A tryptophan sits in a loop of the GemA protein from Bacteroidota, at a site otherwise built largely from helices. That protein is our target, and the binder is a 91-residue miniprotein that lays two helices against it. All structures and binding effects here are computed, not measured.

The target sequence, possibly a single domain: MNEEQLKQKRQRYHQLLIALGWERYKEVIVSSRFNVKSTIDLTEQQMDELIEDAKHHLYRQNRPVSADAKQLRTWRNRCLLVLAQRDIKATPKDWSAVNNELAKKQYQWIMSPAELEKGHINQKGLYAFTTVDDLKKLFNQLSAIRDNELIRAKREQEMAFKN

The starting binder: RRREIRRLIKAIIEYFSQKYKTVFEYLSELEEKLEKLKEEGGGGSSSSSEIKQLEAKIDEAVDQLDFAFQAIAFFEKLLEELEEEEEEEEE

Folding the sequences together gives this model.
């Protein structure tokens, strides 16, 4: 029965949204995509589109992460924390400040020869550093630069105070 | 109508953007504590349980950053599609 199948699909979509943590945004999502206020107003095809899209996002969220990949994530975030302390910040949509900084020649000694040969370093950012050891070296260099910038800033502040 | 939906989407993006910033700051605190424990413990002391506990919290914080990132990307795309639709209707 079409009515019973639609009811099951609406429940399925709601459960997928709960798993994503987006269940409270269901009306906004539906209104934005199909200009209706409720999933009750959707066709079976429109419900199928919502379900497939939600499944895709949930799969990406739950994708297994190996122990090696977890370490890479951890060290990338450590590098991001030091960059943020230097006011070189990324948002989820805009990585350009981080990518431009990491493309500088002073960091290229840390990259593998294969990554340097591939090019496009300013588009890769943190992903140009492909091993945990390379990310540790990057972290140490970024930390040293941060510390030197802090010393310089303190010295400048002391000179302004004297004048 | 669509202006209201656009405003709601922007509010959702702002909510997750603030959550991302809050979790990132929390991650900074966790990493500072972990560094301090490893310096004090010499890398093999009785603080091993505390280190494991902090590492689990760091893993959780990194997951929360990813979840917020995914939500922002989804709702930003939703906003782009809505604004594209509006431009077509104005033509």
């Amino acid at each position: 029965m079409n009515e019973e199948q639609l009811k099951q699909k609406r429940q399925r979509y709601h459960q997928l949204l709960i798993a994503l943590g987006w269940e409270r945004y269901k009306e906004v999502i539906v209104s934005s995509r199909f200009n209706v206020k409720s999933t009750i107003d959707l066709t079976e095809q429109q419900m199928d589109e919502l379900i497939e899209d939600a499944k895709h996002h949930l799969y990406r969220q739950n994708r297994p992460v190996s122990a090696d990949a977890k370490q890479l994530r951890t060290w990338r975030n450590r590098c991001l924390l030091v960059l943020a302390q230097r006011d070189i910040k990324a948002t989820p949509k805009d990585w350009s400040a981080v990518n431009n900084e990491l493309a500088k020649k002073q960091y290229q000694w840390i990259m593998s020869p294969a990554e340097l040969e591939k090019g496009h370093i300013n588009q890769k950012g943190l992903y140009a550093f492909t091993t945990v050891d390379d990310l540790k070296k990057l972290f140490n260099q970024l930390s040293a630069i941060r510390d030197n910038e802090l010393i310089r800033a303190k010295r400048e502040q002391e000179m302004a105070f004297k004048n | 109508r669509r202006r209201e939906i656009r405003r709601l989407i922007k509010a959702i993006i702002e909510y997750f953007s603030q959550k991302y910033k809050t979790v990132f700051e929390y991650l900074s605190e966790l990493e500072e504590k972990l560094e301090k424990l490893k310096e004090e413990g010499g890398g093999g002391s009785s603080s091993s349980s505390e280190i494991k506990q902090l590492e689990a919290k760091i893993d959780e914080a990194v997951d929360q950053l990813d979840f917020a990132f995914q939500a922002i990307a989804f709702f930003e795309k939703l906003l782009e599609e809505l604004e594209e639709e509006e431009e077509e209707e104005e033509e």

The tryptophan is the target's W22, and the binder covers it with A71, F74 and F75. Each trial makes a few replacements in the working design, the best one so far.

The first trial makes S28H, D63W and F74D. The binder's S28 grazes the target's L81, D63 forms a salt bridge with R73, and F74 rests against W22, I29 and H57. These replacements render the binder far less potent in prediction, and no reliable pose emerges. Putting a charge on a largely hydrophobic patch is one plausible cause.

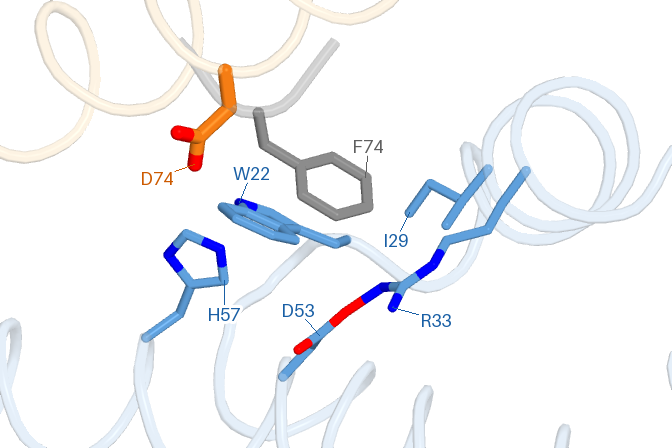
F74D beside the target's W22, I29 and H57, with the old side chain gray, the new one orange and target residues blue. Only one of the repeated predictions is pictured each time, with dashes for its possible hydrogen bonds; only those that persist from model to model count as bonds in the text.

Next come F24L, E31Q and F75I. F24 lies on the target's L80, L81 and A84, E31 pairs with R78, and F75 covers W22, Y25 and I29. If you make these replacements, predicted binding drops sharply. The pose is uncertain, but losing two rings and a charge pair may be too much at once.

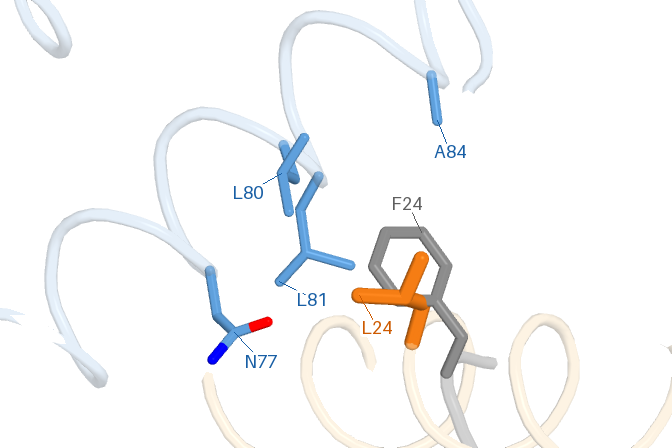
F24L, overlaid on the earlier pose, near the target's L80, L81 and A84.

The third trial combines L27T, L78S and L82T. L27 touches the target's N77 and L81, L78 nestles against I29, S32 and R33, and L82 brushes S32. One would expect this variant to bind much more weakly than the working design. It has no dependable pose, perhaps because small polar side chains bury less surface than leucines.

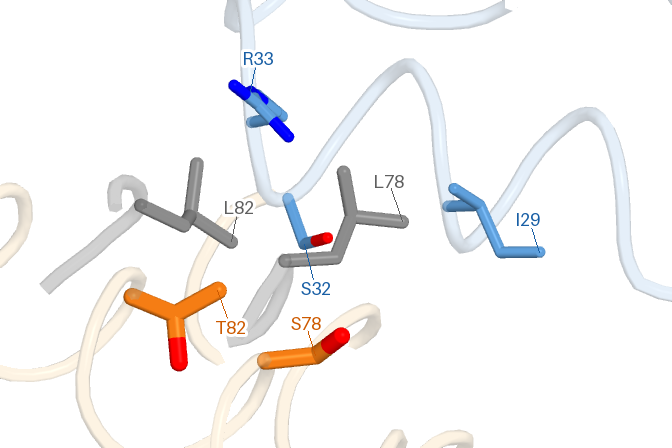
L78S and L82T near the target's I29, S32 and R33.

In Y20F, L34I and D63N, the tyrosine starts on the target's P92, the leucine skims R78, and the aspartate pairs with R73. The prediction is that these make the binder bind far worse. With no trustworthy pose, the contacts cannot say why such conservative replacements cost so much, although the lost charge is a candidate.

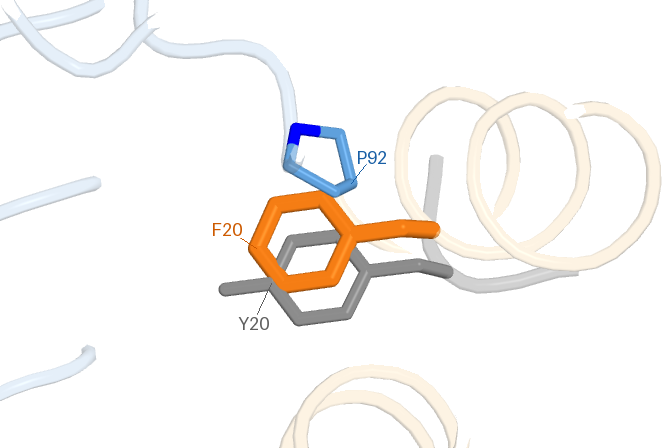
Y20F beside the target's P92.

The fifth trial tries R2S, I12E and F75W. R2 has no lasting partner, I12 presses on the target's Y25 and V28, and F75 sits just alongside. Against the working design, the computed advantage lies heavily with the working design. The variant cannot be placed with confidence; a buried glutamate or an oversized ring could each disturb this patch.

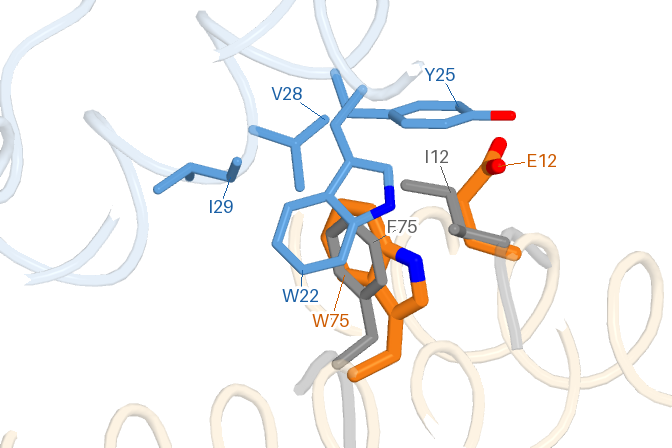
F75W and I12E, overlaid on the earlier pose, with the target's W22, Y25, V28 and I29.

Then come S28V, I72V and E81H. S28 lies at the edge of the target's L81, I72 leans on P92, and the binder's E81 makes no regular contact. Carrying these, the binder is predicted to be much weaker, again without a settled pose. Valine may crowd position 28, or fall short of P92 from position 72.

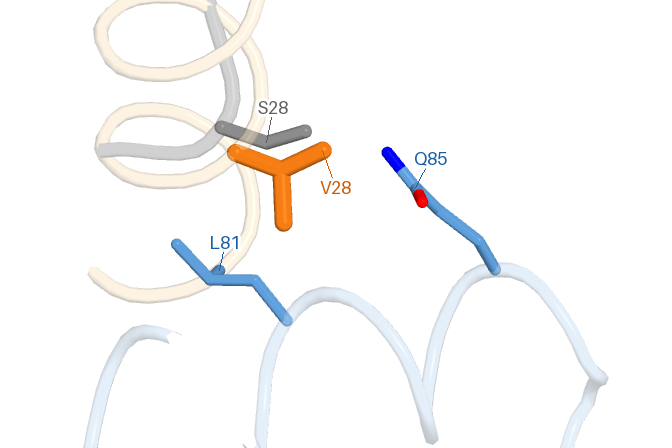
S28V near the target's L81 and Q85.

The seventh trial makes A11E, F24M and F67K. A11 is off the interface, F24 covers the target's L80, L81 and A84, and F67 touches Q61. These render the binder more potent in prediction, and the variant becomes the working design. M24 keeps both leucines, K67 still meets Q61, and E11 stays clear of the target. Elsewhere, the binder's F69 reaches W95, V62 reaches T74 and Q70 hydrogen-bonds to Q61, while Y20 leaves P92 and E76 loses its salt bridge to K93. Flexible methionine may let the helices settle better, but no replacement can claim sole credit.

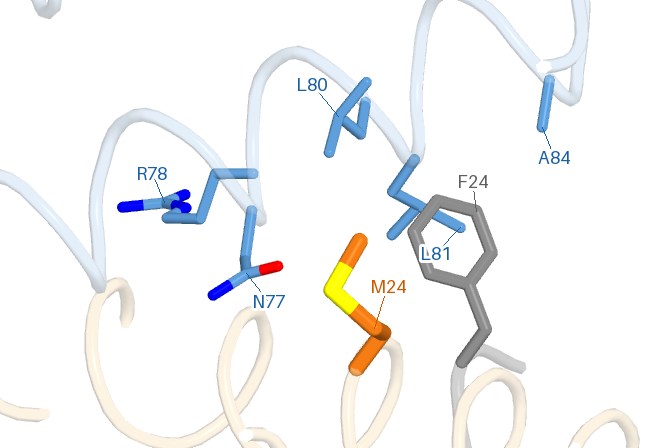
F24M with the target's L80, L81 and A84.

L8A and E35A trim a leucine on the target's V28 and a glutamate with no steady partner. If you make both, predicted binding stays about the same, so the working design stands. A8 still touches V28, suggesting that this contact needs little bulk.

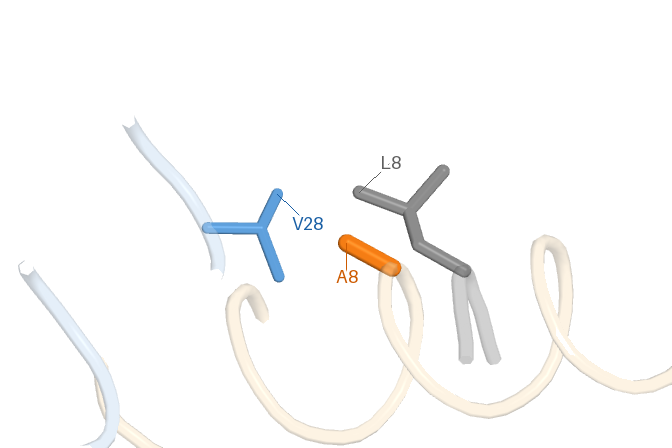
L8A beside the target's V28.

The ninth trial combines Q70H, F74Y and F75I. Q70 hydrogen-bonds to the target's Q61 and the backbone of H57, F74 lies on W22, I29 and H57, and F75 now rests on Y25 and I29. One would expect the variant to bind far more weakly. Y74 adds a hydrogen bond to D53, but H70 loses both of glutamine's, and I75 trades Y25 for V28. The pose shifts, costing the binder's I5, I9 and F16 contacts, which probably outweighs the new bond.

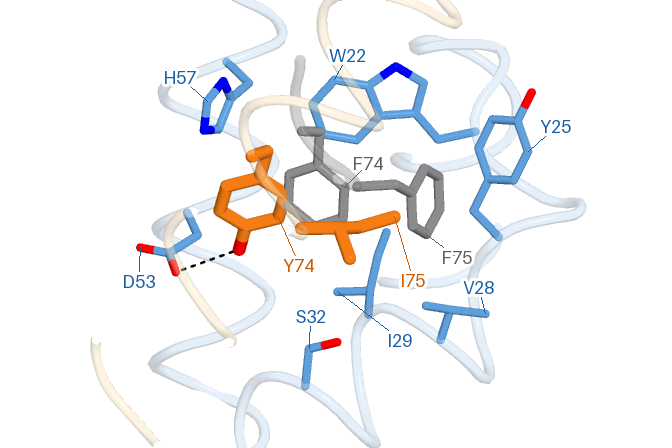
F74Y and F75I among the target's W22, Y25, V28, I29, D53 and H57.

With M24V and D66E, the methionine starts on the target's L80 and L81, and the aspartate in a salt bridge with R73. The pair is predicted to make the binder bind worse. E66 keeps the bridge and adds a hydrogen bond to N77, whereas V24 loses L80. Short, branched valine, a poor helix former, is the likelier culprit.

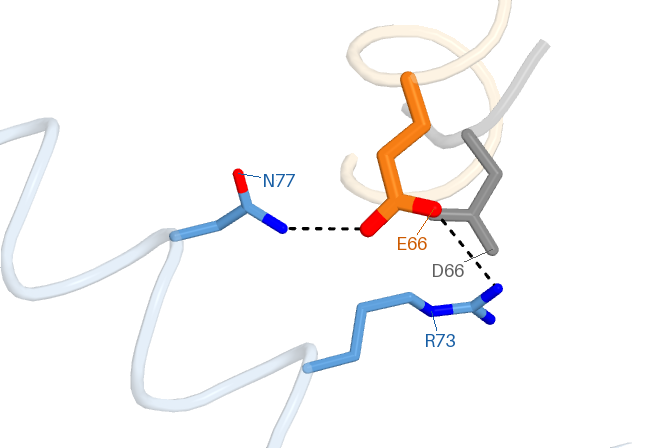
D66E with the target's R73 and N77.

Y15T and E80Q replace a tyrosine that skims the target's Y25 and a glutamate paired with K93. Between variant and working design, the computed result is roughly a tie, and neither replacement is kept. T15 still skims Y25, and Q80 gives up the salt bridge, which is apparently dispensable.

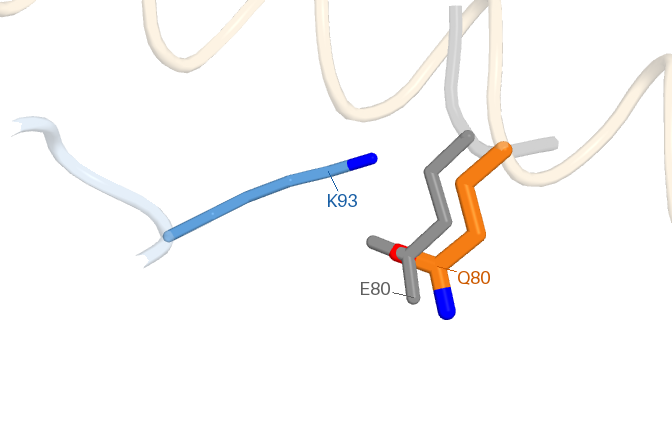
E80Q beside the target's K93.

The twelfth trial pairs S28A with D66E. The serine only just reaches the target's L81, and the aspartate bridges to R73. Carrying both, the binder is predicted to be stronger, and this becomes the working design. A28 now sits against L81, while E66 lies along R73, without the salt bridge, and hydrogen-bonds to N77. Alanine favors helices and may fit where histidine and valine are too large, though neither replacement is tested alone.

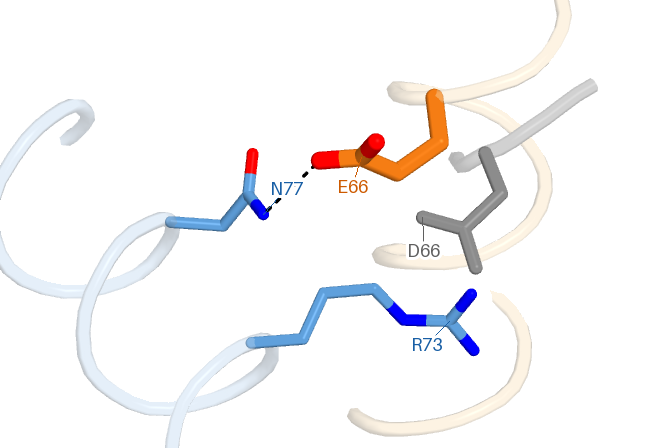
D66E alongside the target's R73 and N77.

Next are L27A and L65I, at a leucine resting on the target's L81 and another grazing N77. They render the binder less potent in prediction. Neither new side chain holds a contact, and the binder's A28 loses L81 while D59 loses its hydrogen bond to T74. L27 seems to support the packing around it.

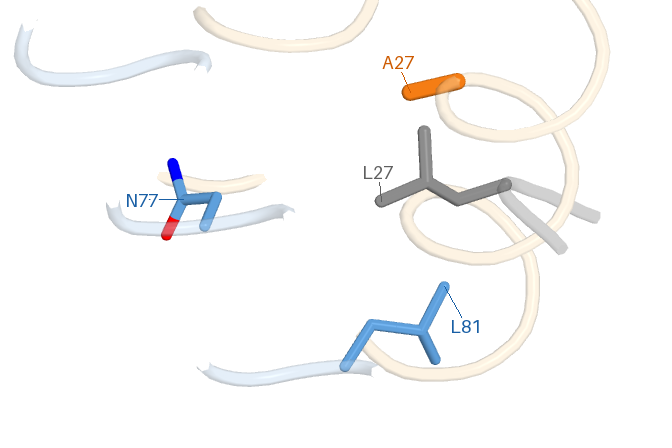
L27A near the target's N77 and L81.

L8Q and Q70D alter the leucine on the target's V28 and the glutamine bonded to H57 and Q61. If you make them, computed binding stays roughly put, and the working design is retained. Q8 still meets V28. D70 bonds to both partners and adds a salt bridge with R60, but the binder's M24 slips off L80, so gains and losses may cancel.

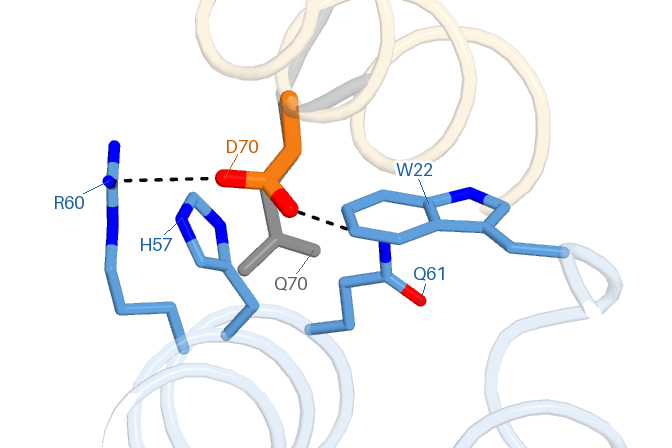
Q70D with the target's H57, R60 and Q61.

The fifteenth trial makes Y15F, L27R and Q70M. Y15 brushes the target's Y25, L27 lies on L81, and Q70 bonds to H57 and Q61. One would expect this variant to bind more weakly than the working design. F15 changes little. R27 bonds to the backbone of N77 but brings its positive charge close to R78, and M70 touches its partners without hydrogen bonds. Either could explain the loss.

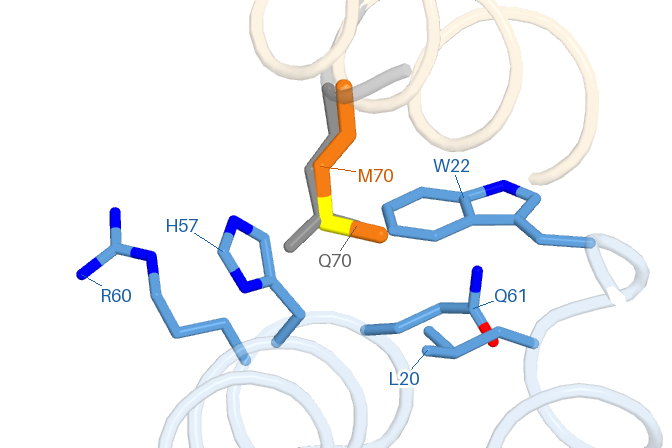
Q70M with the target's H57, R60 and Q61.

The best design is therefore the one from the twelfth trial, carrying A11E, F24M, S28A, D66E and F67K. It has a confidently modelled interface and is predicted to bind far better than the start.

Its sequence: RRREIRRLIKEIIEYFSQKYKTVMEYLAELEEKLEKLKEEGGGGSSSSSEIKQLEAKIDEAVDQLEKAFQAIAFFEKLLEELEEEEEEEEE

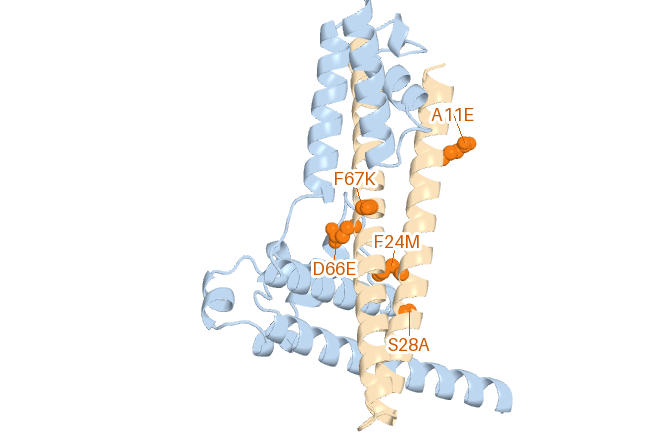
The final complex, with the target pale blue, the binder pale orange and side chains that differ from the start as orange spheres.

The predictions favor hydrophobic cover on two parts of this target, though every lesson comes from combined replacements. Around the target's W22, Y25, V28 and I29, keep the binder's I12, F74, F75 and L78. On the target's L80 and L81, they favor methionine at binder position 24, leucine at 27 and a small alanine at 28. The binder's F69 and I72 add packing on the loop at P92.

Between these patches, the favored side chains are polar: glutamine or aspartate at 70 for the target's H57 and Q61, glutamate at 66 for R73 and N77, and the original E31 for R78. Binder positions 8, 15, 35 and 80 appear tolerant. Avoid charged or small polar residues in the hydrophobic core of the interface, short branched ones at 24 and 28, and a positive charge beside the target's R78.